# Fitting a nanobody to a Dabb family protein

This site on a Dabb family protein mixes exposed hydrophobic and charged helix residues beside a nonpolar recess between helix and strands. A binder must cover the greasy surface without leaving buried charges unpaired.

Target sequence: MKRKQFIASMFIGAAAGSLLNSCVEPKNKSNHMDTSLSKDTIVHSVYFWLKEGITPEEEKDFLNFFAILGKIEGIKELKYGKPAPTTPRPVVDNSFSYLLLVTFHNMEEINVYETHPEHLAAIEKYKKYWTKVEVKDAILM

Starting nanobody: QLQLVESGGGLVQAGGSMRLSCAASRNIVRYFIGWHRQAPGKQRELVAKILAEYIKYADSVKGRFTISRDNTKNTVYLQMNSLKVEDTAVYYCAAHYIFSTDPYWGQGTQVTVSS

Here is the predicted structure of the unmutated complex.
Amino acid sequence: MKRKQFIASMFIGAAAGSLLNSCVEPKNKSNHMDTSLSKDTIVHSVYFWLKEGITPEEEKDFLNFFAILGKIEGIKELKYGKPAPTTPRPVVDNSFSYLLLVTFHNMEEINVYETHPEHLAAIEKYKKYWTKVEVKDAILM
Amino acid sequence: QLQLVESGGGLVQAGGSMRLSCAASRNIVRYFIGWHRQAPGKQRELVAKILAEYIKYADSVKGRFTISRDNTKNTVYLQMNSLKVEDTAVYYCAAHYIFSTDPYWGQGTQVTVSS
Repeated sequence: MKRKQFIASMFIGAAAGSLLNSCVEPKNKSNHMDTSLSKDTIVHSVYFWLKEGITPEEEKDFLNFFAILGKIEGIKELKYGKPAPTTPRPVVDNSFSYLLLVTFHNMEEINVYETHPEHLAAIEKYKKYWTKVEVKDAILM
Repeated sequence: QLQLVESGGGLVQAGGSMRLSCAASRNIVRYFIGWHRQAPGKQRELVAKILAEYIKYADSVKGRFTISRDNTKNTVYLQMNSLKVEDTAVYYCAAHYIFSTDPYWGQGTQVTVSS
């Protein structure tokens, strides 16, 4: 199957040393997003509103929550960020404090993640920092 | 919209046992569900809560109380053993979604432990 085909390609690659240069560039910048955001990827988007009066020290500690989550087995990718300074419009809600973006290969991985003991323990420890959370889950097409 | 209904409370002698039930109106698989209690003149305090394999108990009940759930019945149970007079309180079922800080509350059930 895949491993057998891969091994066979490695042996053929050794015999075709000059062909390695022609196959060395399998992707470019436009294809980089395709490998990260491929079809069927589960995108778990979580928006946090932090408490009023959060201090810089508390906010720094809150970011440890994302670090803990990133170590959980079964995550494809984890990123986080702040609202972008896009033009205000009625359909834009940039009132959140942080976006957490977590991706998974399939539904099994996200289901295991959501009830994972380390995930639940981290939420219990850090939930003191937020007042509201919104979640959007999507399957990429 | 999630509704919680407690049952199983009542009067029991110290050293006795009692089981509380909390029936939820909807699927509870991804909710923390558990019990808080409020004794007269005291603040409401967590007793126990459960989601999947994650369980948390108040120190005052560890080793005496056991929380469990049956997802097919959308029901959570609190088995209370070795009851003490200090366990006398109104017991409230509470549920909250994983990230939420605002729980849904049941109406409460009275537990009275007599000496």

All structures and binding outcomes here were computed, and none was measured. Numbering runs sequentially along each chain, not by an antibody scheme. Residues belong to the nanobody unless marked as the target's. Each variant was compared with the working design, the best so far.

## 1. Phe32Lys + Phe99Tyr + Thr101Leu

In CDR1, Phe32 lay against target Leu120 and Glu124. In CDR3, Phe99 nestled among target Phe48, Ile123, Trp130, Val133 and Val135, while Thr101 grazed target Lys127, Trp130 and Thr131. Predicted binding was much weaker. No reliable complex emerged, though putting a charge against a leucine may have been costly.

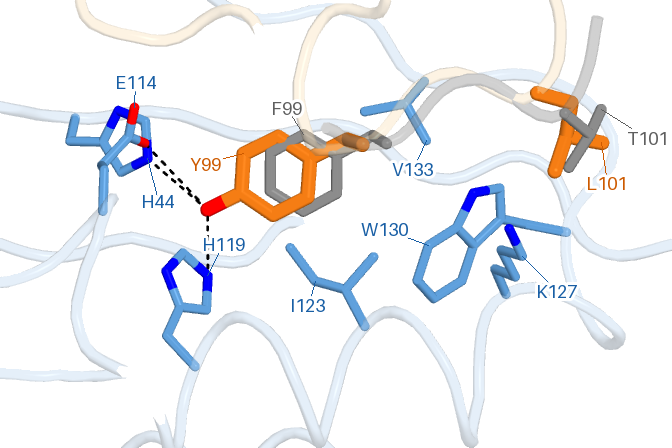
Phe99Tyr and Thr101Leu (old side chains gray, new orange) are shown with target His119, Ile123 and Trp130 (blue). Dashes in these pictures mark polar contacts in a single prediction; the description keeps to bonds found in a majority of the models.

## 2. Arg30Glu + Phe99Arg

Arg30 of CDR1 hydrogen-bonded to target Asn111 and formed a salt bridge with target Glu114, and Phe99 occupied the recess. The pair was predicted to be deleterious. Its placement was uncertain, but repulsion between glutamates or burial of arginine could explain the loss.

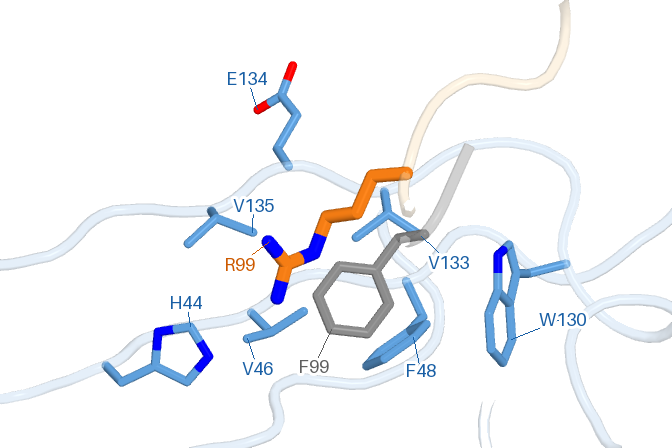
Phe99Arg is overlaid on the earlier design's pose beside target Val46, Phe48 and Trp130.

## 3. Arg30Lys

Besides its polar bonds, Arg30 rested against target Glu114. The mutation was predicted to be neutral and was not kept. Lys30 retained only the salt bridge, suggesting that positive charge mattered more than arginine's other contacts.

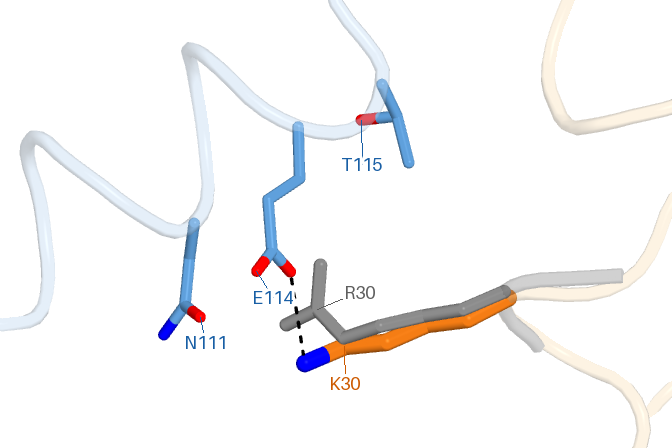
Arg30Lys appears with target Asn111, Glu114 and Thr115.

## 4. Leu51Ile + Tyr54Arg + Phe99Trp

In CDR2, Leu51 touched target Thr115 and Leu120, and Tyr54 covered target Leu120, Ala121 and Glu124. Phe99 sat in the recess. This variant was predicted to bind worse. Without a dependable structure, crowding by tryptophan and loss of the tyrosine ring remained only possible causes.

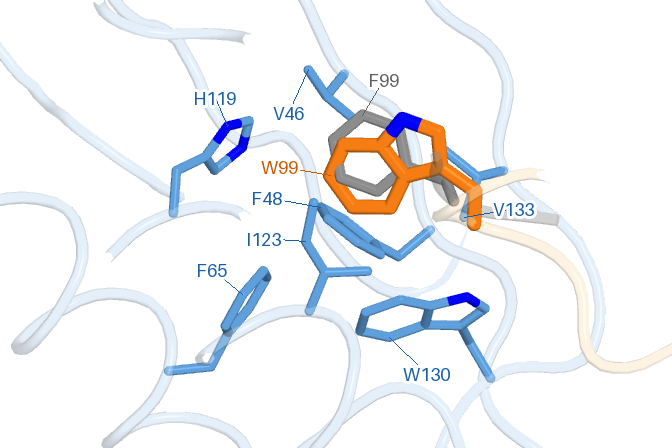
Phe99Trp is drawn among target Phe48, Phe65 and Trp130.

## 5. Phe32Lys + Leu51Glu + Thr101Tyr

Phe32 and Leu51 both contacted target Leu120, while Thr101 lay at the rim. The mutations were predicted to weaken binding greatly. No clear binding mode was found, plausibly because two charges had replaced that leucine's nonpolar partners.

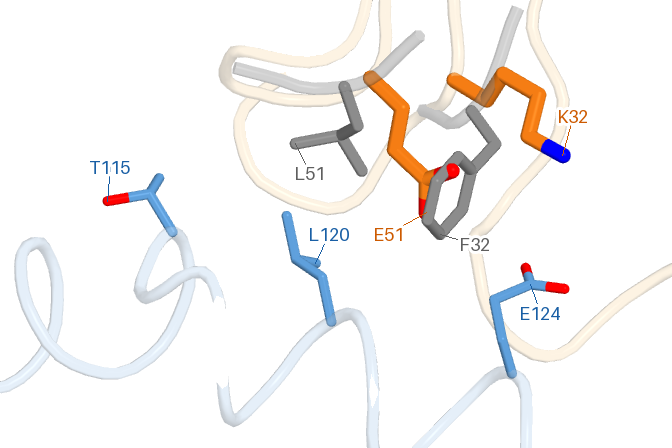
Leu51Glu and Phe32Lys appear with target Thr115, Leu120 and Glu124.

## 6. Ile98Tyr + Phe99Ile

Ile98 leaned on target Leu120 and Ile123, next to Phe99 in the recess. Predicted binding was essentially unchanged, so the working design stayed. Tyr98 added a hydrogen bond to target Glu114 and contact with target His119, while Ile99 no longer reached target Val135. Gains and losses may have cancelled.

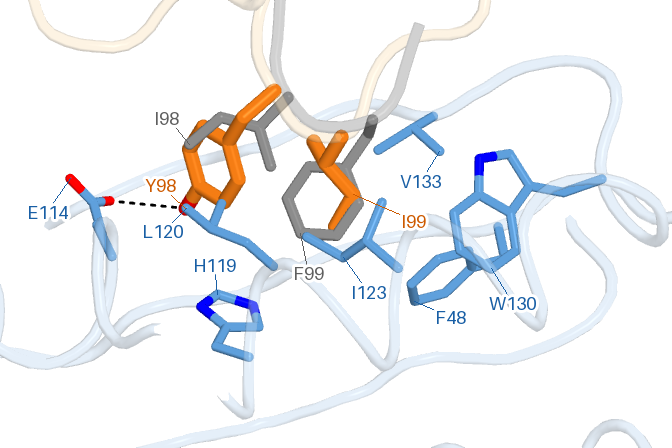
Phe99Ile and Ile98Tyr are shown with target Phe48, Glu114 and Ile123.

## 7. Val29Ala + Phe99Tyr + Pro103Tyr

Val29 and Pro103 had no consistent target contact, unlike Phe99 in the recess. The combination was predicted to be beneficial and became the working design. Tyr99 hydrogen-bonded to target His119 and kept a backbone hydrogen bond to target Trp130. Ala29 and Tyr103 brushed target Thr115 and Lys127, respectively. The added hydrogen bond may have helped, but its effect was not isolated.

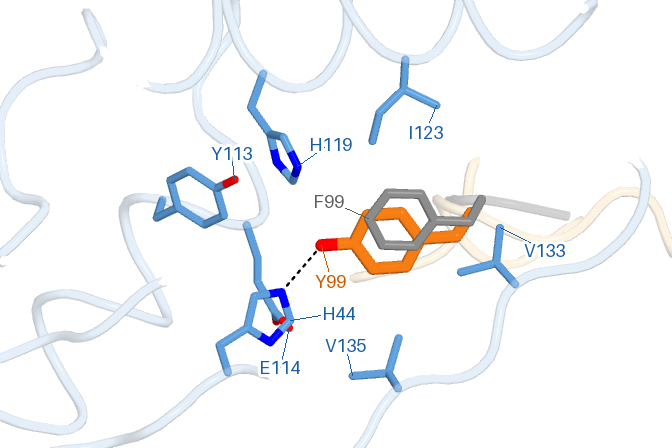
Phe99Tyr is drawn with target His119, Ile123 and Val133.

## 8. Tyr54His + Tyr99Leu

Tyr54 covered target Leu120, Ala121 and Glu124, and Tyr99 bonded to target His119. Predicted binding was weaker. His54 shifted toward target Pro117 and bonded to the backbone of target Thr115, while Leu99 reached target Val46 but lost the histidine bond. Neither His54 nor Phe32 now covered target Glu124, which may have contributed.

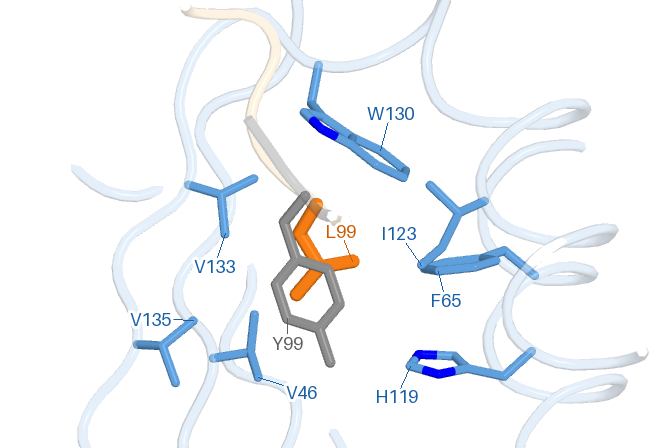
Tyr99Leu appears among target Val46, Ile123 and Val133.

## 9. Leu51Ala + Tyr99Leu

Leu51 spanned target Thr115 and Leu120, and Tyr99 reached target His119 and Val135. The pair was predicted to be neutral and was set aside. Ala51 touched only target Leu120, and Leu99 met target Ile123, Trp130 and Val133. New hydrogen bonds from His96 and Tyr103 to target Lys127 perhaps offset the lost contacts.

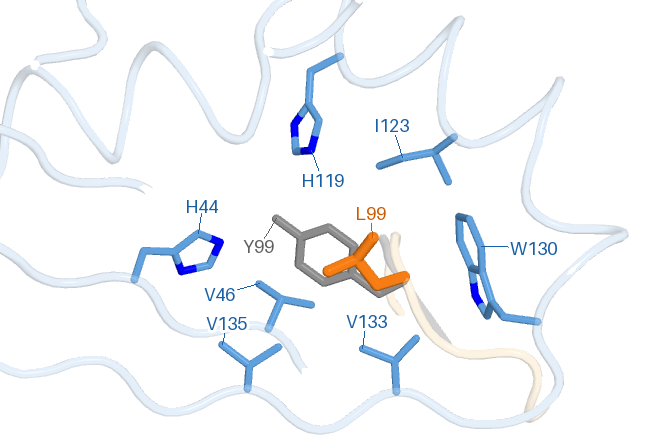
Tyr99Leu is shown with target His119, Ile123 and Trp130.

## 10. Tyr54Trp

Tyr54 lay along the helix at target Leu120, Ala121 and Glu124. The variant was predicted to bind about equally well and was not adopted. Trp54 kept those contacts and added target Pro117, so either large ring seemed adequate.

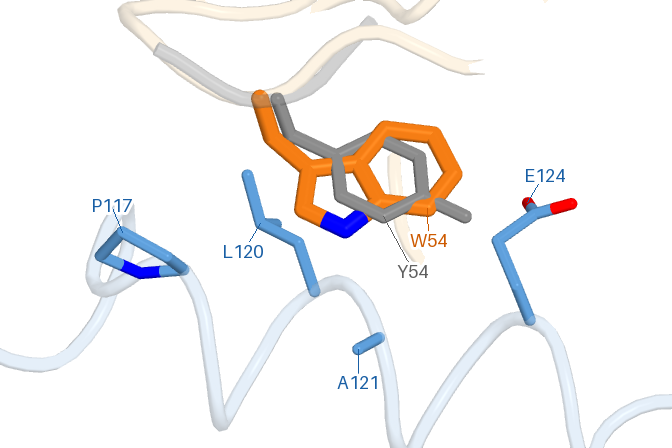
Tyr54Trp appears with target Pro117, Leu120, Ala121 and Glu124.

## 11. Arg30Lys + Leu51Tyr + Tyr99His

Arg30 paired with target Glu114, Leu51 touched target Thr115 and Leu120, and Tyr99 bonded to target His119. These mutations were predicted to weaken binding. The complex could not be placed reliably. Since Lys30 had been tolerated earlier, bulk at 51 or polarity at 99 seemed likelier causes.

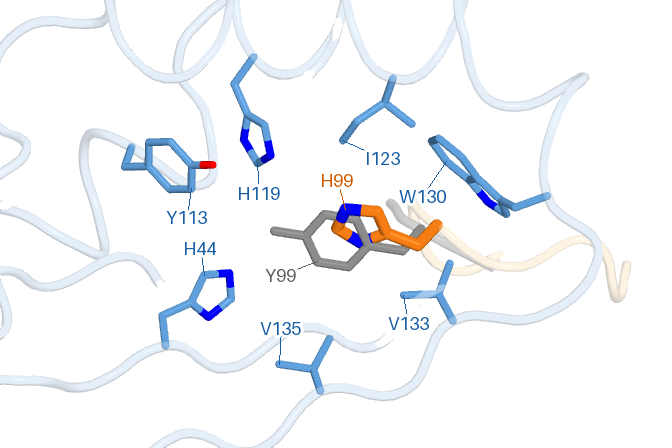
Tyr99His is drawn among target His119, Ile123 and Trp130.

## 12. Leu51Pro + Glu53Arg + Tyr97His

Leu51 rested on target Thr115 and Leu120, whereas Glu53 and Tyr97 only skimmed target Pro117 and Glu114, respectively. The set was predicted to be strongly deleterious. There was no trustworthy structure to explain why, although proline may have distorted CDR2.

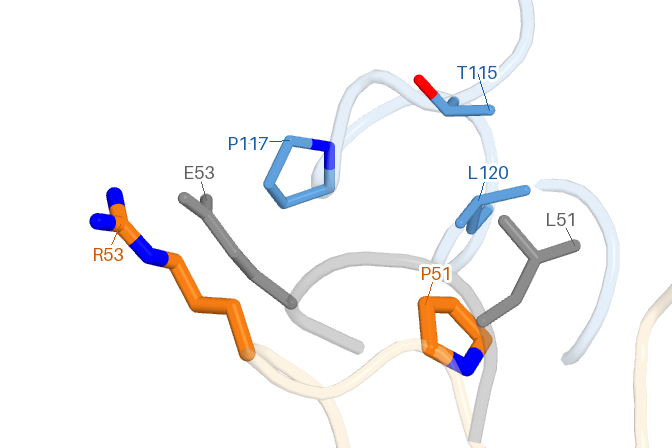
Leu51Pro and Glu53Arg are overlaid on the earlier design's pose beside target Thr115, Pro117 and Leu120.

## 13. Tyr31Leu + Thr101Val

Tyr31 made no lasting target contact, and Thr101 just reached target Thr131. Predicted binding was much stronger, and both mutations were carried forward. Val101 settled against target Trp130 and Thr131, and Arg30 gained contact with target Thr115. Exchanging threonine's hydroxyl for a methyl probably suited the tryptophan surface. Leu31 stayed off the interface, but an indirect contribution could not be excluded.

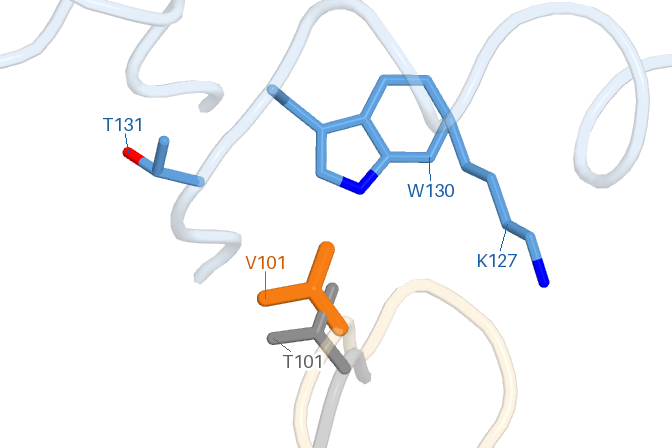
Thr101Val is shown with target Lys127, Trp130 and Thr131.

## 14. Tyr54Trp + Tyr99Leu

Tyr54 still covered target Leu120, Ala121 and Glu124. Tyr99, bonded to target His119, now also touched target Val46 and Phe48. The variant was predicted to bind better and became the working design. Trp54 kept the same partners, Leu99 fitted the recess without the histidine bond, and His96 gained a hydrogen bond to target Glu124. Both mutations had appeared before without benefit, so their value probably depended on each other or on the surrounding residues.

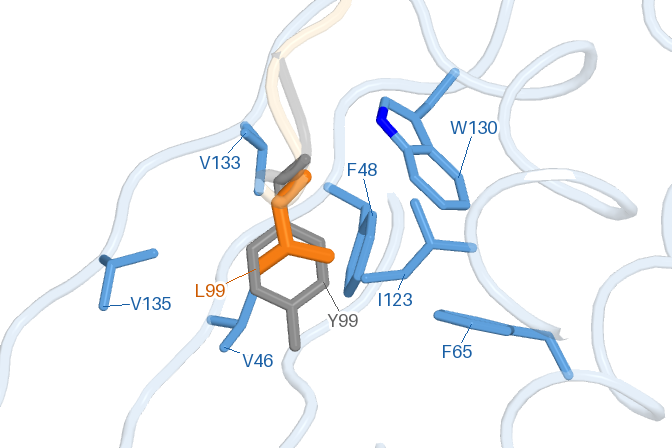
Tyr99Leu appears among target Val46, Phe48, Ile123 and Trp130.

## 15. Leu51Ala

Leu51 contacted target Thr115 and Leu120. Shortening it was predicted to strengthen binding, and the mutation was kept. Ala51 still touched target Leu120, while Ala52 regained contact with target Thr115 and Phe32 reached target Ile123. The smaller side chain may have let its neighbors settle closer.

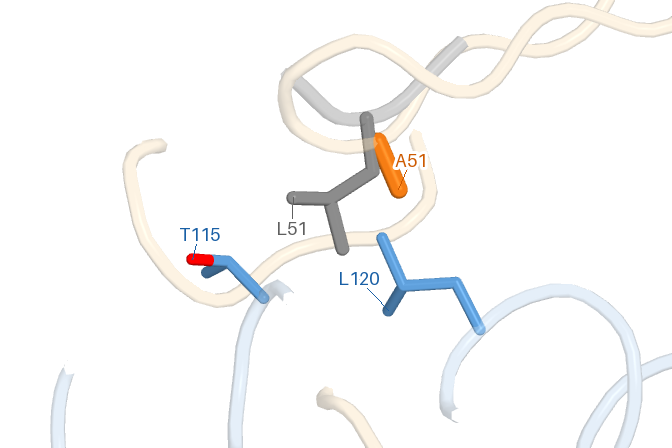
Leu51Ala is drawn with target Thr115 and Leu120.

## 16. His96Ala + Leu99Tyr

His96 in CDR3 hydrogen-bonded to target Glu124 and Lys127, and Leu99 filled the recess. This pair was predicted to bind worse. Tyr99 restored the bond to target His119, but Ala96 had no stable partner, and Phe32 and Lys49 lost their packing against target Glu124. A loosened network around that glutamate was a plausible cause, though neither mutation was tested alone.

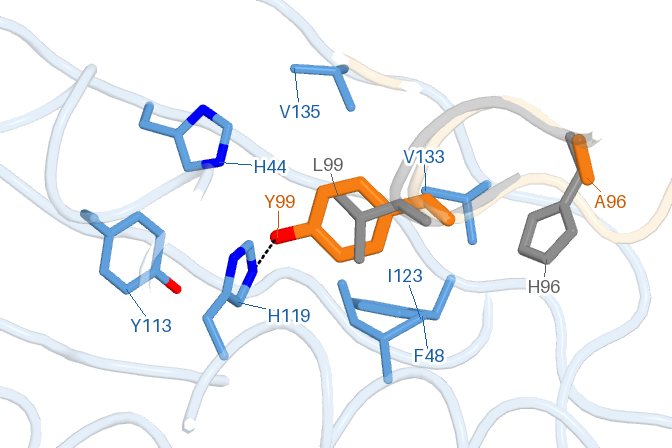
Leu99Tyr and His96Ala are shown with target Phe48, His119 and Ile123.

## 17. Leu99Asn

Leu99 contacted target Val46, Phe48, Ile123 and Val133. The mutation was predicted to be deleterious. Asn99 kept the backbone bond to target Trp130 but rested only against target Val133. Although similar to leucine in size, asparagine was probably too polar for the recess.

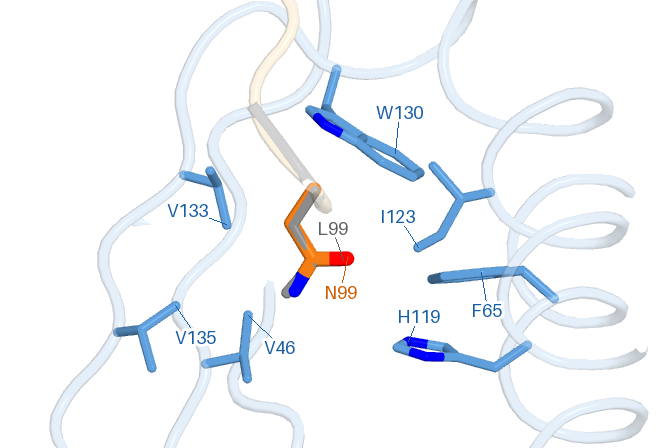
Leu99Asn appears among target Val46, Ile123, Trp130 and Val133.

## What the predictions favored

The best design was variant 15, predicted to bind far better than the start, with a confidently modelled interface. It carried Val29Ala + Tyr31Leu + Leu51Ala + Tyr54Trp + Phe99Leu + Thr101Val + Pro103Tyr.

Final sequence: QLQLVESGGGLVQAGGSMRLSCAASRNIARLFIGWHRQAPGKQRELVAKIAAEWIKYADSVKGRFTISRDNTKNTVYLQMNSLKVEDTAVYYCAAHYILSVDYYWGQGTQVTVSS

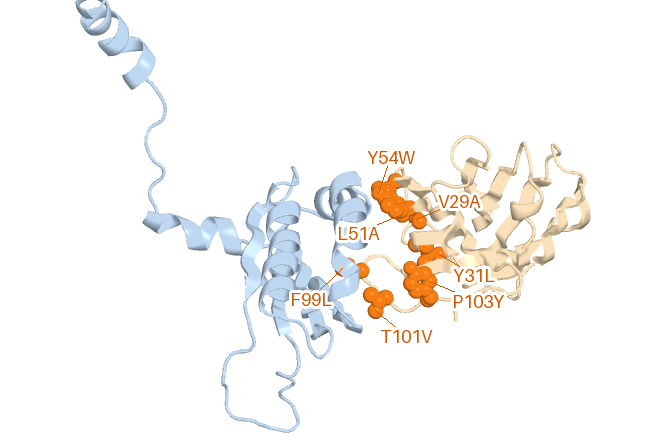
The final complex shows the target in pale blue, the nanobody in pale orange and side chains that differ from the start as orange spheres.

In the recess, the predictions favored a hydrophobic residue at nanobody position 99, with a backbone hydrogen bond to target Trp130. Leucine served in the final design, though phenylalanine, isoleucine and tyrosine were also accommodated. Nonpolar Val101 covered the rim and, together with Leu31, brought the largest predicted gain.

Over target Leu120, the favored arrangement was aromatic rings at 32 and 54, hydrophobic Ile98 and, in the final setting, a small residue at 51. The surrounding charges had partners: a positive residue at 30 for target Glu114, Lys49 and His96 for target Glu124, and His96 and Tyr103 for target Lys127.

The predictions disfavored asparagine at 99. Other warnings came only from combined mutations and were less certain: charge at 32, 51 or 99, an acid at 30, proline or tyrosine at 51, arginine or histidine at 54, tryptophan or histidine at 99, and removal of His96.